A nanobody against an AAA+ protein from Indibacter alkaliphilus

The surface this nanobody covers is built from strands, neighbouring loops and a stretch of helix, and it mixes aromatic, aliphatic and charged side chains. It belongs to our target, an AAA+ superfamily protein from Indibacter alkaliphilus. The structures here are all modelled, so read every effect on binding as a prediction and never as a measurement.

Target sequence: MKIHFARGAVFENLILTEILKNELNQGQKPNVYYWRDNHQNVVDIIQEKNSKLIAYEIKSSETYHLDFLKGLKYIKKLAPDTTLKLIYAGELYQEREGIQIRNWKNLE

Starting nanobody, 116 residues: QVQLVESGGGLVQPRGSLRLSCAASGFTWSLLPMSWYRQAPGKEREMVSTISSDSKYINYSDSVKGRFTISRDNAKNTVYLHMNSLKPEDTAVYYCNAPLPRNMPWGQGTQVTVSS

Co-folded model of the target and the binder:
């Protein structure tokens, strides 16, 4: 049975599909994991690649909000060598506080 | 295969000490934060302590702060819990796992029993 949730859950599946597609197009086996912690910090996807972690926080909003980085900042404290990406539906392409901000169509 | 194996539990008198070990394999565990949890009979599993991947951030629950010490040896993929000043309330099965990601499998745990 396929369960459809709010727009955010559909958007998360789209991003996951793009990550998996990019790995398969490069001939690589994906190591992708989902997680949420018990402190309301949400990081939607963790990927292991080349003995490093990439954490993706996914927001379906086209408008950037200052609180979008809370989960990634928590991860930065617990796993400081992790590459941190905020993926959303808006057009910012920049880095803030060591976190890469990206549009969902351009994860690099 | 991802695997976590806890050891070092046993029967100990109040105010005694134990050292628990967690052998982790099948993943690059050194990249992840690691936690110890415990579960007493009839109660929910609760987090006891967390250590960051680089050991620079450490947290303890209020019930064990000052008595327990978490550490890790990333070269051996091993996490430790040194338990001092043990109380009967510390009786539980102790587990290690990563608090992130949440889909990692659990080990069988190691029993700690503090008797009067």
């Amino acid at each position: 049975m396929k369960i459809h949730f709010a727009r955010g859950a559909v958007f998360e599946n789209l991003i996951l599909t793009e990550i998996l597609k990019n790995e398969l197009n490069q001939g690589q086996k994906p190591n992708v994991y989902y997680w949420r912690d018990n402190h309301q910090n949400v990081v939607d996807i963790i990927q292991e690649k080349n003995s490093k972690l990439i954490a993706y926080e996914i927001k379906s909003s086209e408008t950037y909000h200052l609180d979008f980085l809370k989960g990634l900042k928590y991860i930065k404290k617990l796993a400081p060598d992790t590459t941190l990406k905020l993926i959303y539906a808006g057009e910012l392409y920049q880095e803030r506080e060591g976190i890469q901000i990206r549009n969902w169509k351009n994860l690099e | 295969q991802v695997q976590l194996v806890e050891s070092g539990g046993g029967l100990v008198q109040p105010r005694g000490s134990l050292r628990l070990s967690c052998a982790a394999s099948g993943f690059t565990w050194s990249l992840l934060p690691m936690s110890w949890y415990r579960q007493a009979p009839g109660k929910e599993r609760e987090m006891v302590s967390t250590i960051s991947s680089d050991s620079k951030y450490i947290n303890y629950s209020d019930s064990v702060k000052g008595r327990f010490t978490i550490s890790r040896d990333n070269a051996k993929n091993t996490v430790y819990l040194h338990m001092n000043s043990l109380k009967p309330e510390d009786t539980a099965v102790y587990y290690c796992n990563a608090p992130l990601p949440r889909n990692m499998p659990w080990g069988q745990g190691t029993q700690v029993t503090v008797s009067s």

Numbering runs sequentially along each chain and follows no antibody scheme. Every substitution is in the binder, whose binding loops are CDR1, CDR2 and CDR3. Each step is compared with the working design, the best one so far.

1. Can the Leu100Ile variant out-bind the starting nanobody in the model? Yes, it can. In CDR3, leucine lies against the target's Trp35, Tyr74 and Ile75. Isoleucine, which branches closer to the backbone, keeps only Ile75, and the binder's Pro101 lets go of Trp35. The contacts therefore do not explain the gain. Ile100 enters the working design.

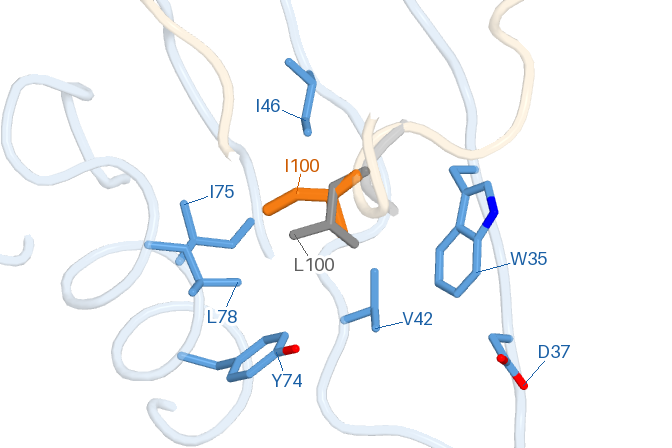
Leu100Ile near Trp35, Tyr74 and Ile75, with the old side chain in gray, the new one in orange and target residues in blue. Each close-up shows one of several predicted models, with close polar atoms joined by dashes; the discussion ignores those that don't recur across predictions.

2. How is predicted binding affected by Leu31Trp+Tyr57Gln? Very negatively. Leu31 in CDR1 rests on the target's Ser51, Lys52 and Leu53, and Tyr57 in CDR2 on its Lys77 and Leu78. With both replaced, the model cannot place the nanobody reliably. Added bulk at one site or a missing ring at the other could be responsible, and we keep neither change.

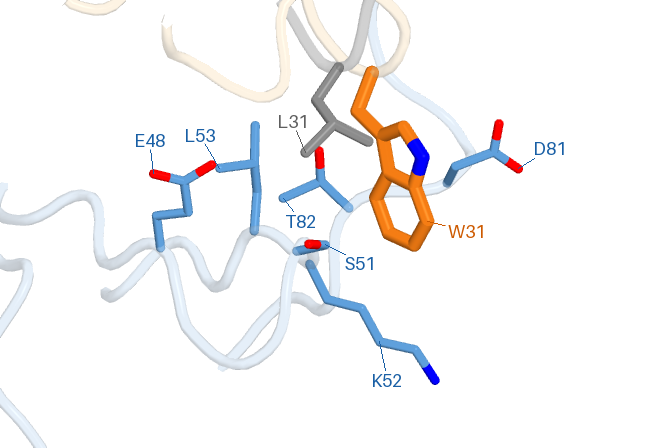
Leu31Trp with the target's Glu48, Ser51, Lys52 and Leu53.

3. Is any binding penalty predicted from Leu31Phe+Asp54His? Yes, a penalty. Phe31 meets the same target residues as leucine, while His54 in CDR2 stays on the target's Pro80 and adds a hydrogen bond to Asp81. Other contacts appear nearby, though the binder's Pro101 leaves the target's Tyr33. Little here accounts for the decline, and the pair is dropped.

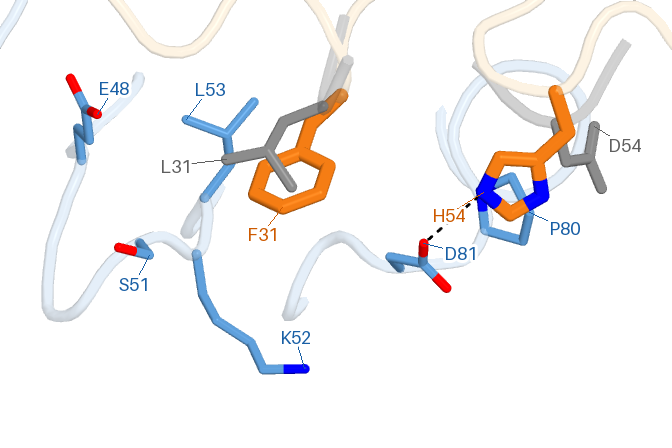
Leu31Phe+Asp54His with the target's Ser51, Lys52, Leu53, Pro80 and Asp81.

4. In what direction, if any, would Arg102Tyr move computed binding? In no direction; it stays about where it is. Arginine in CDR3 leans on the target's Trp35, and tyrosine does likewise while reaching Asp37. The binder's Pro101 meanwhile loses the target's Tyr33. The positive charge seems dispensable in this design, but the ring brings no advantage, so Arg102 stays.

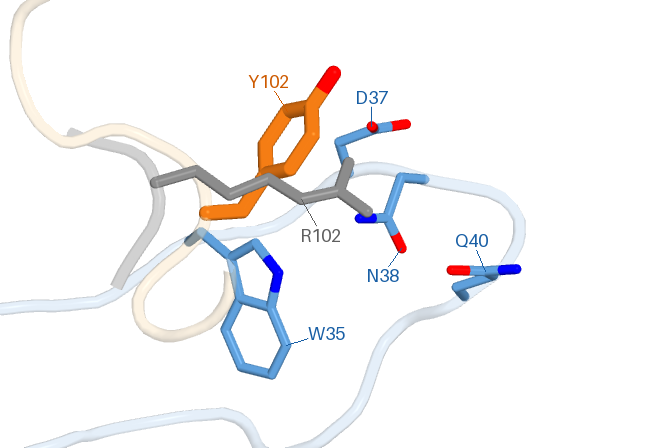
Arg102Tyr beside the target's Trp35 and Asp37.

5. Is the Phe27Asp+Tyr57Asp variant expected to out-bind the working design? No, it falls short. Phe27 in CDR1 covers the target's Tyr33 and Glu48, whereas aspartate finds no lasting partner. Asp57 forms a salt bridge with the target's Lys77 but gives up Leu78. The nanobody shifts, pairing its Arg102 with the target's Glu48 and losing packing on Tyr33 and Leu53. Exposed charge pairs probably repay little of that lost nonpolar contact. Both rings are retained.

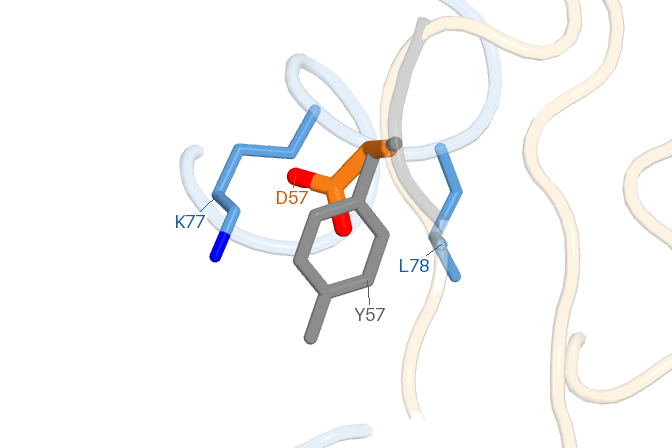
Tyr57Asp next to the target's Lys77 and Leu78.

6. What does Leu32Trp+Ser53Thr do to modelled binding? It improves it greatly. Leu32 in CDR1 reaches only the target's Leu53, while tryptophan spans Tyr33, Ile46 and Leu53. Thr53 in CDR2 preserves serine's backbone-to-backbone hydrogen bond with the target's Leu78 and adds contact with Ala79. The binder's Tyr57 gains the target's Tyr74, as its Phe27 and Met104 withdraw from Tyr33. A broad ring on a hydrophobic patch is an appealing explanation, although threonine may contribute too. Both join the working design.

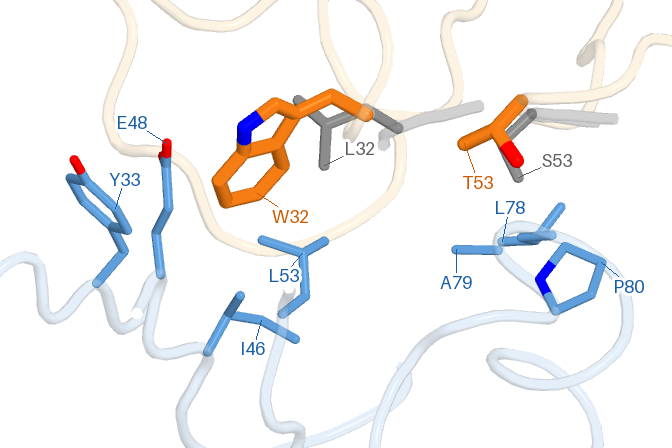
Leu32Trp+Ser53Thr with the target's Tyr33, Ile46, Leu53, Leu78 and Ala79.

7. Does Tyr57Gln alone carry a predicted binding penalty? Yes, it does. Tyrosine now lies across Tyr74, Lys77 and Leu78 on the target's helix, and glutamine holds on to Lys77 only. The binder's Thr50 picks up Leu78, but its Asp54 and Pro101 lose the target's Pro80 and Tyr34, respectively. A flexible amide appears to be a poor substitute for a flat ring here, so Tyr57 remains.

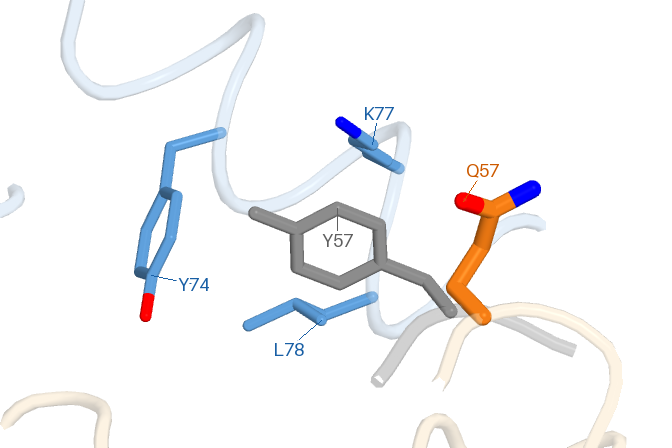
Tyr57Gln against the target's Tyr74, Lys77 and Leu78.

8. Which way, if any, would Ser52Gly move binding in the model? Neither way, to speak of. Serine in CDR2 sits against the target's Leu78, and glycine, lacking a side chain, only grazes it. That small contact seems to be worth little. With nothing gained, we keep Ser52.

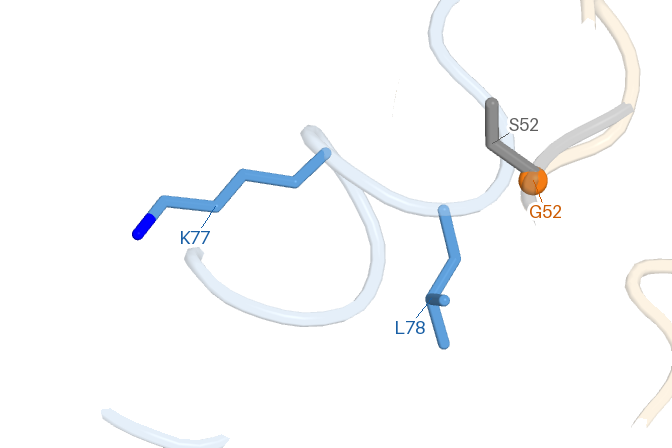
Ser52Gly near the target's Lys77 and Leu78.

9. Can the Pro101Trp+Arg102Tyr variant beat the working design's predicted binding? No, it ties. Pro101 nestles among the target's Tyr33, Tyr34, Trp35 and Ile46, while tryptophan merely brushes Tyr34. Arg102, by now packed against and hydrogen-bonded to the target's Tyr33, gives way to a tyrosine on Arg36 and Asn41. The tie is hard to explain from so much lost packing, though CDR3 may have more than one workable arrangement. The working design is unchanged.

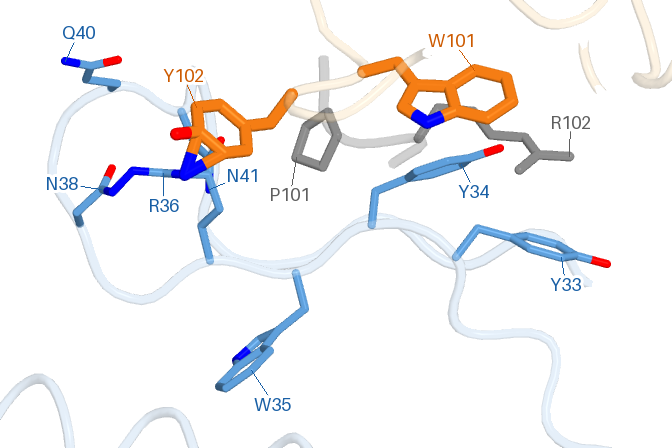
Pro101Trp+Arg102Tyr with the target's Tyr33, Tyr34, Trp35, Arg36 and Asn41.

10. How is computed binding affected by Ile100Pro? It isn't, really. Isoleucine at this stage touches the target's Ile46 and Ile75. Proline turns instead to the target loop bearing Asn38, Gln40 and Asn41, and its backbone hydrogen-bonds with that of Val42. This looks like an even trade of hydrophobic packing for a hold on the loop, and Ile100 stays in place.

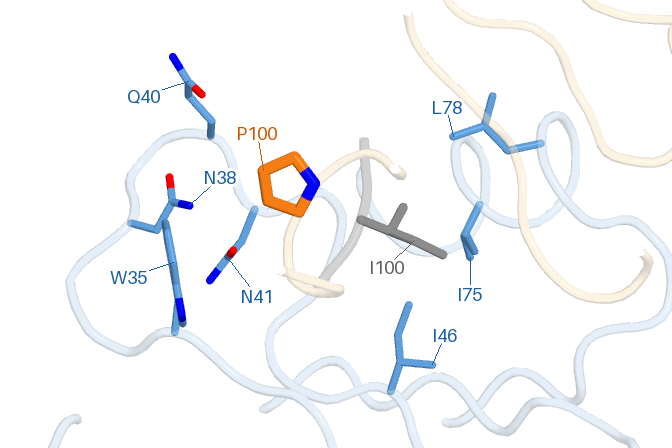
Ile100Pro with the target's Asn38, Gln40, Asn41, Ile46 and Ile75.

11. Should we expect a binding penalty from Tyr57Gln+Arg102Tyr? Yes, a heavy one. Gln57 again keeps the target's Lys77 while losing Tyr74 and Leu78. Tyr102 settles on the target's Tyr34 and Trp35, giving up arginine's hydrogen bond to Tyr33, and the binder's Pro101 loses Tyr34 and Ile46. The drop exceeds that from glutamine alone, which suggests that an otherwise tolerated CDR3 change costs more once the hold on the helix is weakened. Neither is adopted.

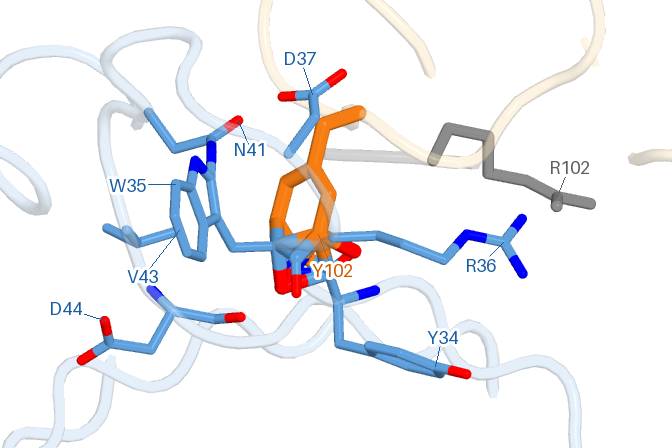
Arg102Tyr near the target's Tyr34 and Trp35, with the old binder laid onto the new pose.

12. In what direction, if any, would Tyr57Phe+Ile100Pro move predicted binding? Upward. Phe57 covers the target's Tyr74, Lys77 and Leu78 just as tyrosine does, so the hydroxyl seems unnecessary. Pro100 leaves the target's Ile46 and Ile75 for Trp35, Gln40, Asn41 and the backbone bond with Val42. The binder's Asn59 gains a hydrogen bond to the target's Tyr74, and its Thr50 reaches Leu78. Since proline alone tied, the gain probably comes from phenylalanine or from the combination. Both are carried forward.

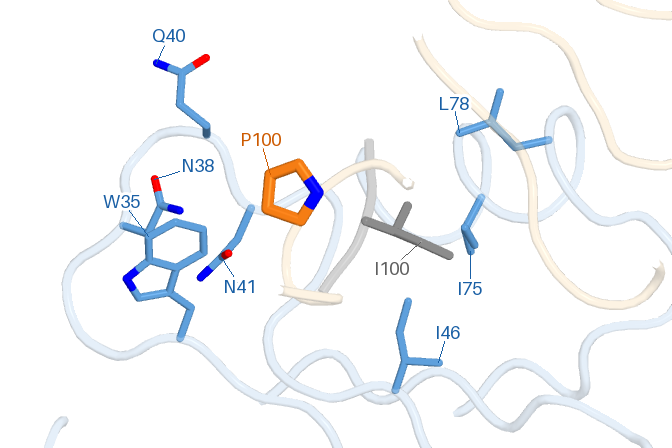
Ile100Pro with the target's Trp35, Gln40, Asn41, Ile46 and Ile75.

13. Can the Phe57Tyr+Asn103Lys variant out-bind the new working design in the model? No, it falls far short. Tyr57 keeps the target's Lys77 and Leu78 but loses Tyr74, as does the binder's Asn59. Asn103 in CDR3 rests on the target's Trp35, whereas lysine makes no stable contact. The binder's Trp32 also loses a hydrogen bond it has been making to the target's Glu48. Tyrosine alongside Pro100 cost much less in step 10, so suspicion falls mainly on lysine. We discard both.

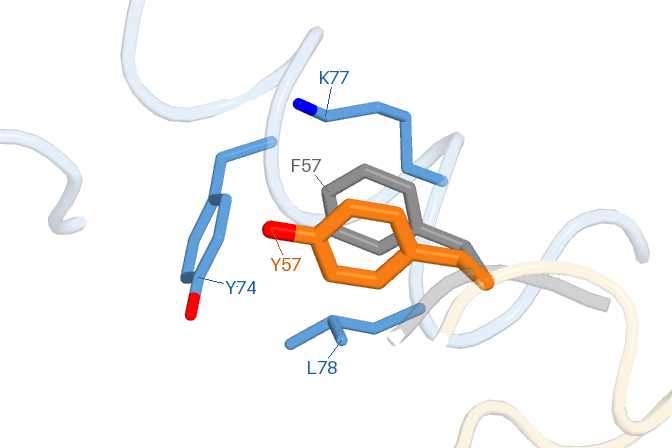
Phe57Tyr against the target's Tyr74, Lys77 and Leu78.

14. How does modelled binding respond to Leu31Phe+Asn59Trp? It falls sharply. Leu31 fits against the target's Glu48, Ser51, Lys52 and Leu53, and phenylalanine retains only Ser51 and Leu53. Trp59 forfeits asparagine's hydrogen bond to the target's Tyr74 and finds nothing steady in return. The binder's Pro100 also loses the target's Asn41 and Val42. Either larger ring might disturb how the nanobody sits, and neither is kept.

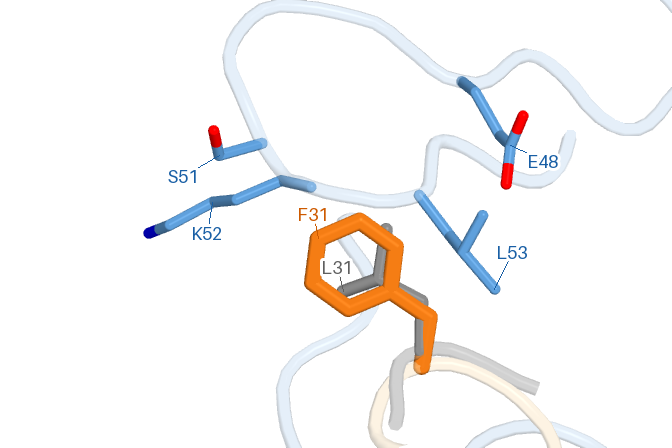
Leu31Phe with the target's Glu48, Ser51, Lys52 and Leu53.

15. Any predicted binding penalty from Pro33Ile? Yes, a large one. Proline in CDR1 touches the target's Leu78, and isoleucine touches both Leu78 and Ala79. Yet the binder's Trp32 loses its bond to the target's Glu48, its Thr50 loses Leu78, and its Phe57 loses Tyr74. Proline restricts the backbone, so it may be holding the neighbouring tryptophan in position. Pro33 stays.

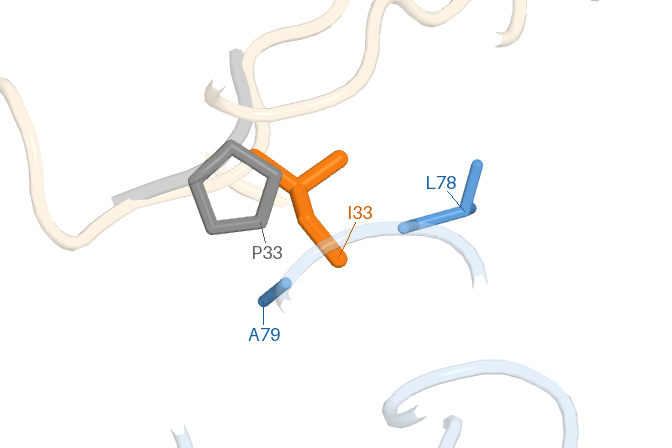
Pro33Ile beside the target's Leu78 and Ala79.

16. Which way, if any, is Thr28Ser+Trp32Asn expected to move binding? Steeply downward. Ser28 in CDR1 keeps threonine's hydrogen bond to the target's Glu48. Asn32, however, hardly reaches the target's Leu53 and abandons Tyr33, Ile46 and Glu48. The binder's Phe57 and Asn59 both leave the target's Tyr74. Losing the indole ring is the likelier cause, though it is not tested alone. The working design stands.

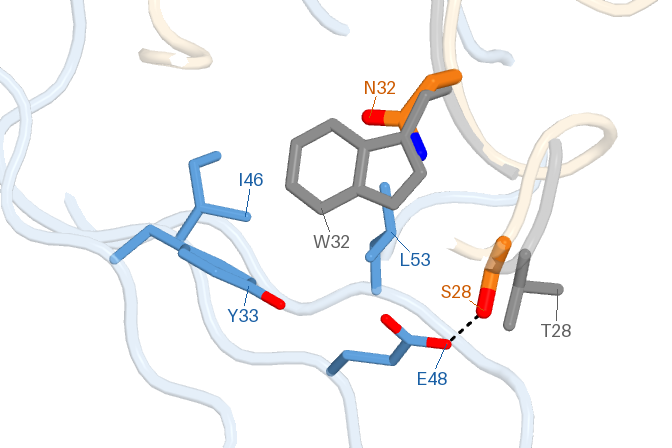
Thr28Ser+Trp32Asn with the target's Tyr33, Ile46, Glu48 and Leu53.

17. Is the Leu31Trp+Thr53Asn variant predicted to out-bind the working design? No, it falls well short. The model finds no dependable placement, so there are no new contacts to compare with Leu31 around the target's Lys52, or Thr53 at its Leu78 and Ala79. Tryptophan at 31 accompanied the same result in step 2, which hints at crowding, but it has a partner substitution each time. Both changes are dropped.

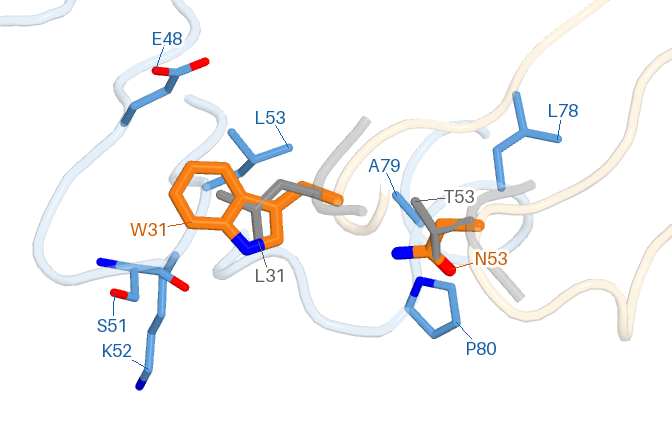
Leu31Trp+Thr53Asn with the target's Glu48, Lys52, Leu53, Leu78 and Ala79.

18. How is computed binding affected by Pro33Ser? Negatively, and by a wide margin. Proline sits on the target's Leu78, but with serine the complex has no trustworthy arrangement. A larger nonpolar residue and a small polar one have now both fared badly, which points to proline's shape and rigidity as the likely requirement. We keep Pro33.

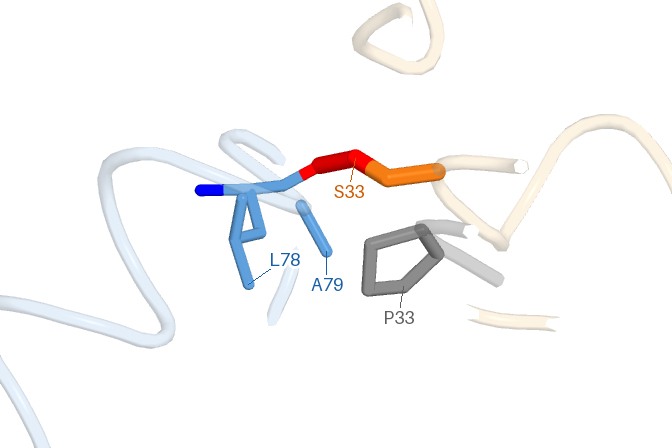
Pro33Ser near the target's Leu78 and Ala79.

The best design overall is the one from step 12, which differs from the start by Leu32Trp+Ser53Thr+Tyr57Phe+Leu100Pro. It is predicted to bind far better than the starting nanobody, and its interface is modelled with confidence.

Final sequence: QVQLVESGGGLVQPRGSLRLSCAASGFTWSLWPMSWYRQAPGKEREMVSTISTDSKFINYSDSVKGRFTISRDNAKNTVYLHMNSLKPEDTAVYYCNAPPPRNMPWGQGTQVTVSS

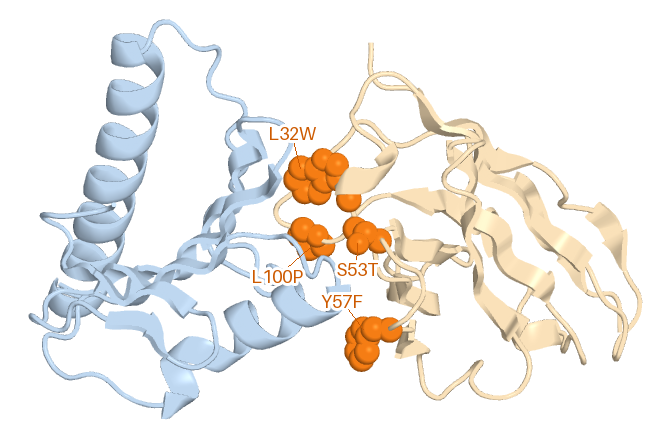
The final complex, with the target in pale blue, the binder in pale orange and the side chains that differ from the start as orange spheres.

What, then, does this target want from a binder? The predictions favor rings on two patches. One is tryptophan at binder position 32, covering the target's Tyr33, Ile46 and Leu53 and hydrogen-bonding to Glu48. The other is an aromatic at 57, phenylalanine in the best design, across the target's Tyr74, Lys77 and Leu78. Around these they favor leucine at 31, proline at 33, threonine at 53 with its backbone bonded to the target's Leu78, and asparagines at 59 and 103 against the target's Tyr74 and Trp35.

There is more freedom at binder position 52 and at 100 to 102, where quite different side chains can tie, although Tyr102 does poorly alongside Gln57. The clearest things to avoid are replacing Pro33 and putting glutamine in place of the ring at 57. On the evidence of paired substitutions, the predictions also disfavor aromatics at 31, a small polar residue at 32, tryptophan at 59, lysine at 103, and trading the rings at 27 and 57 for aspartates.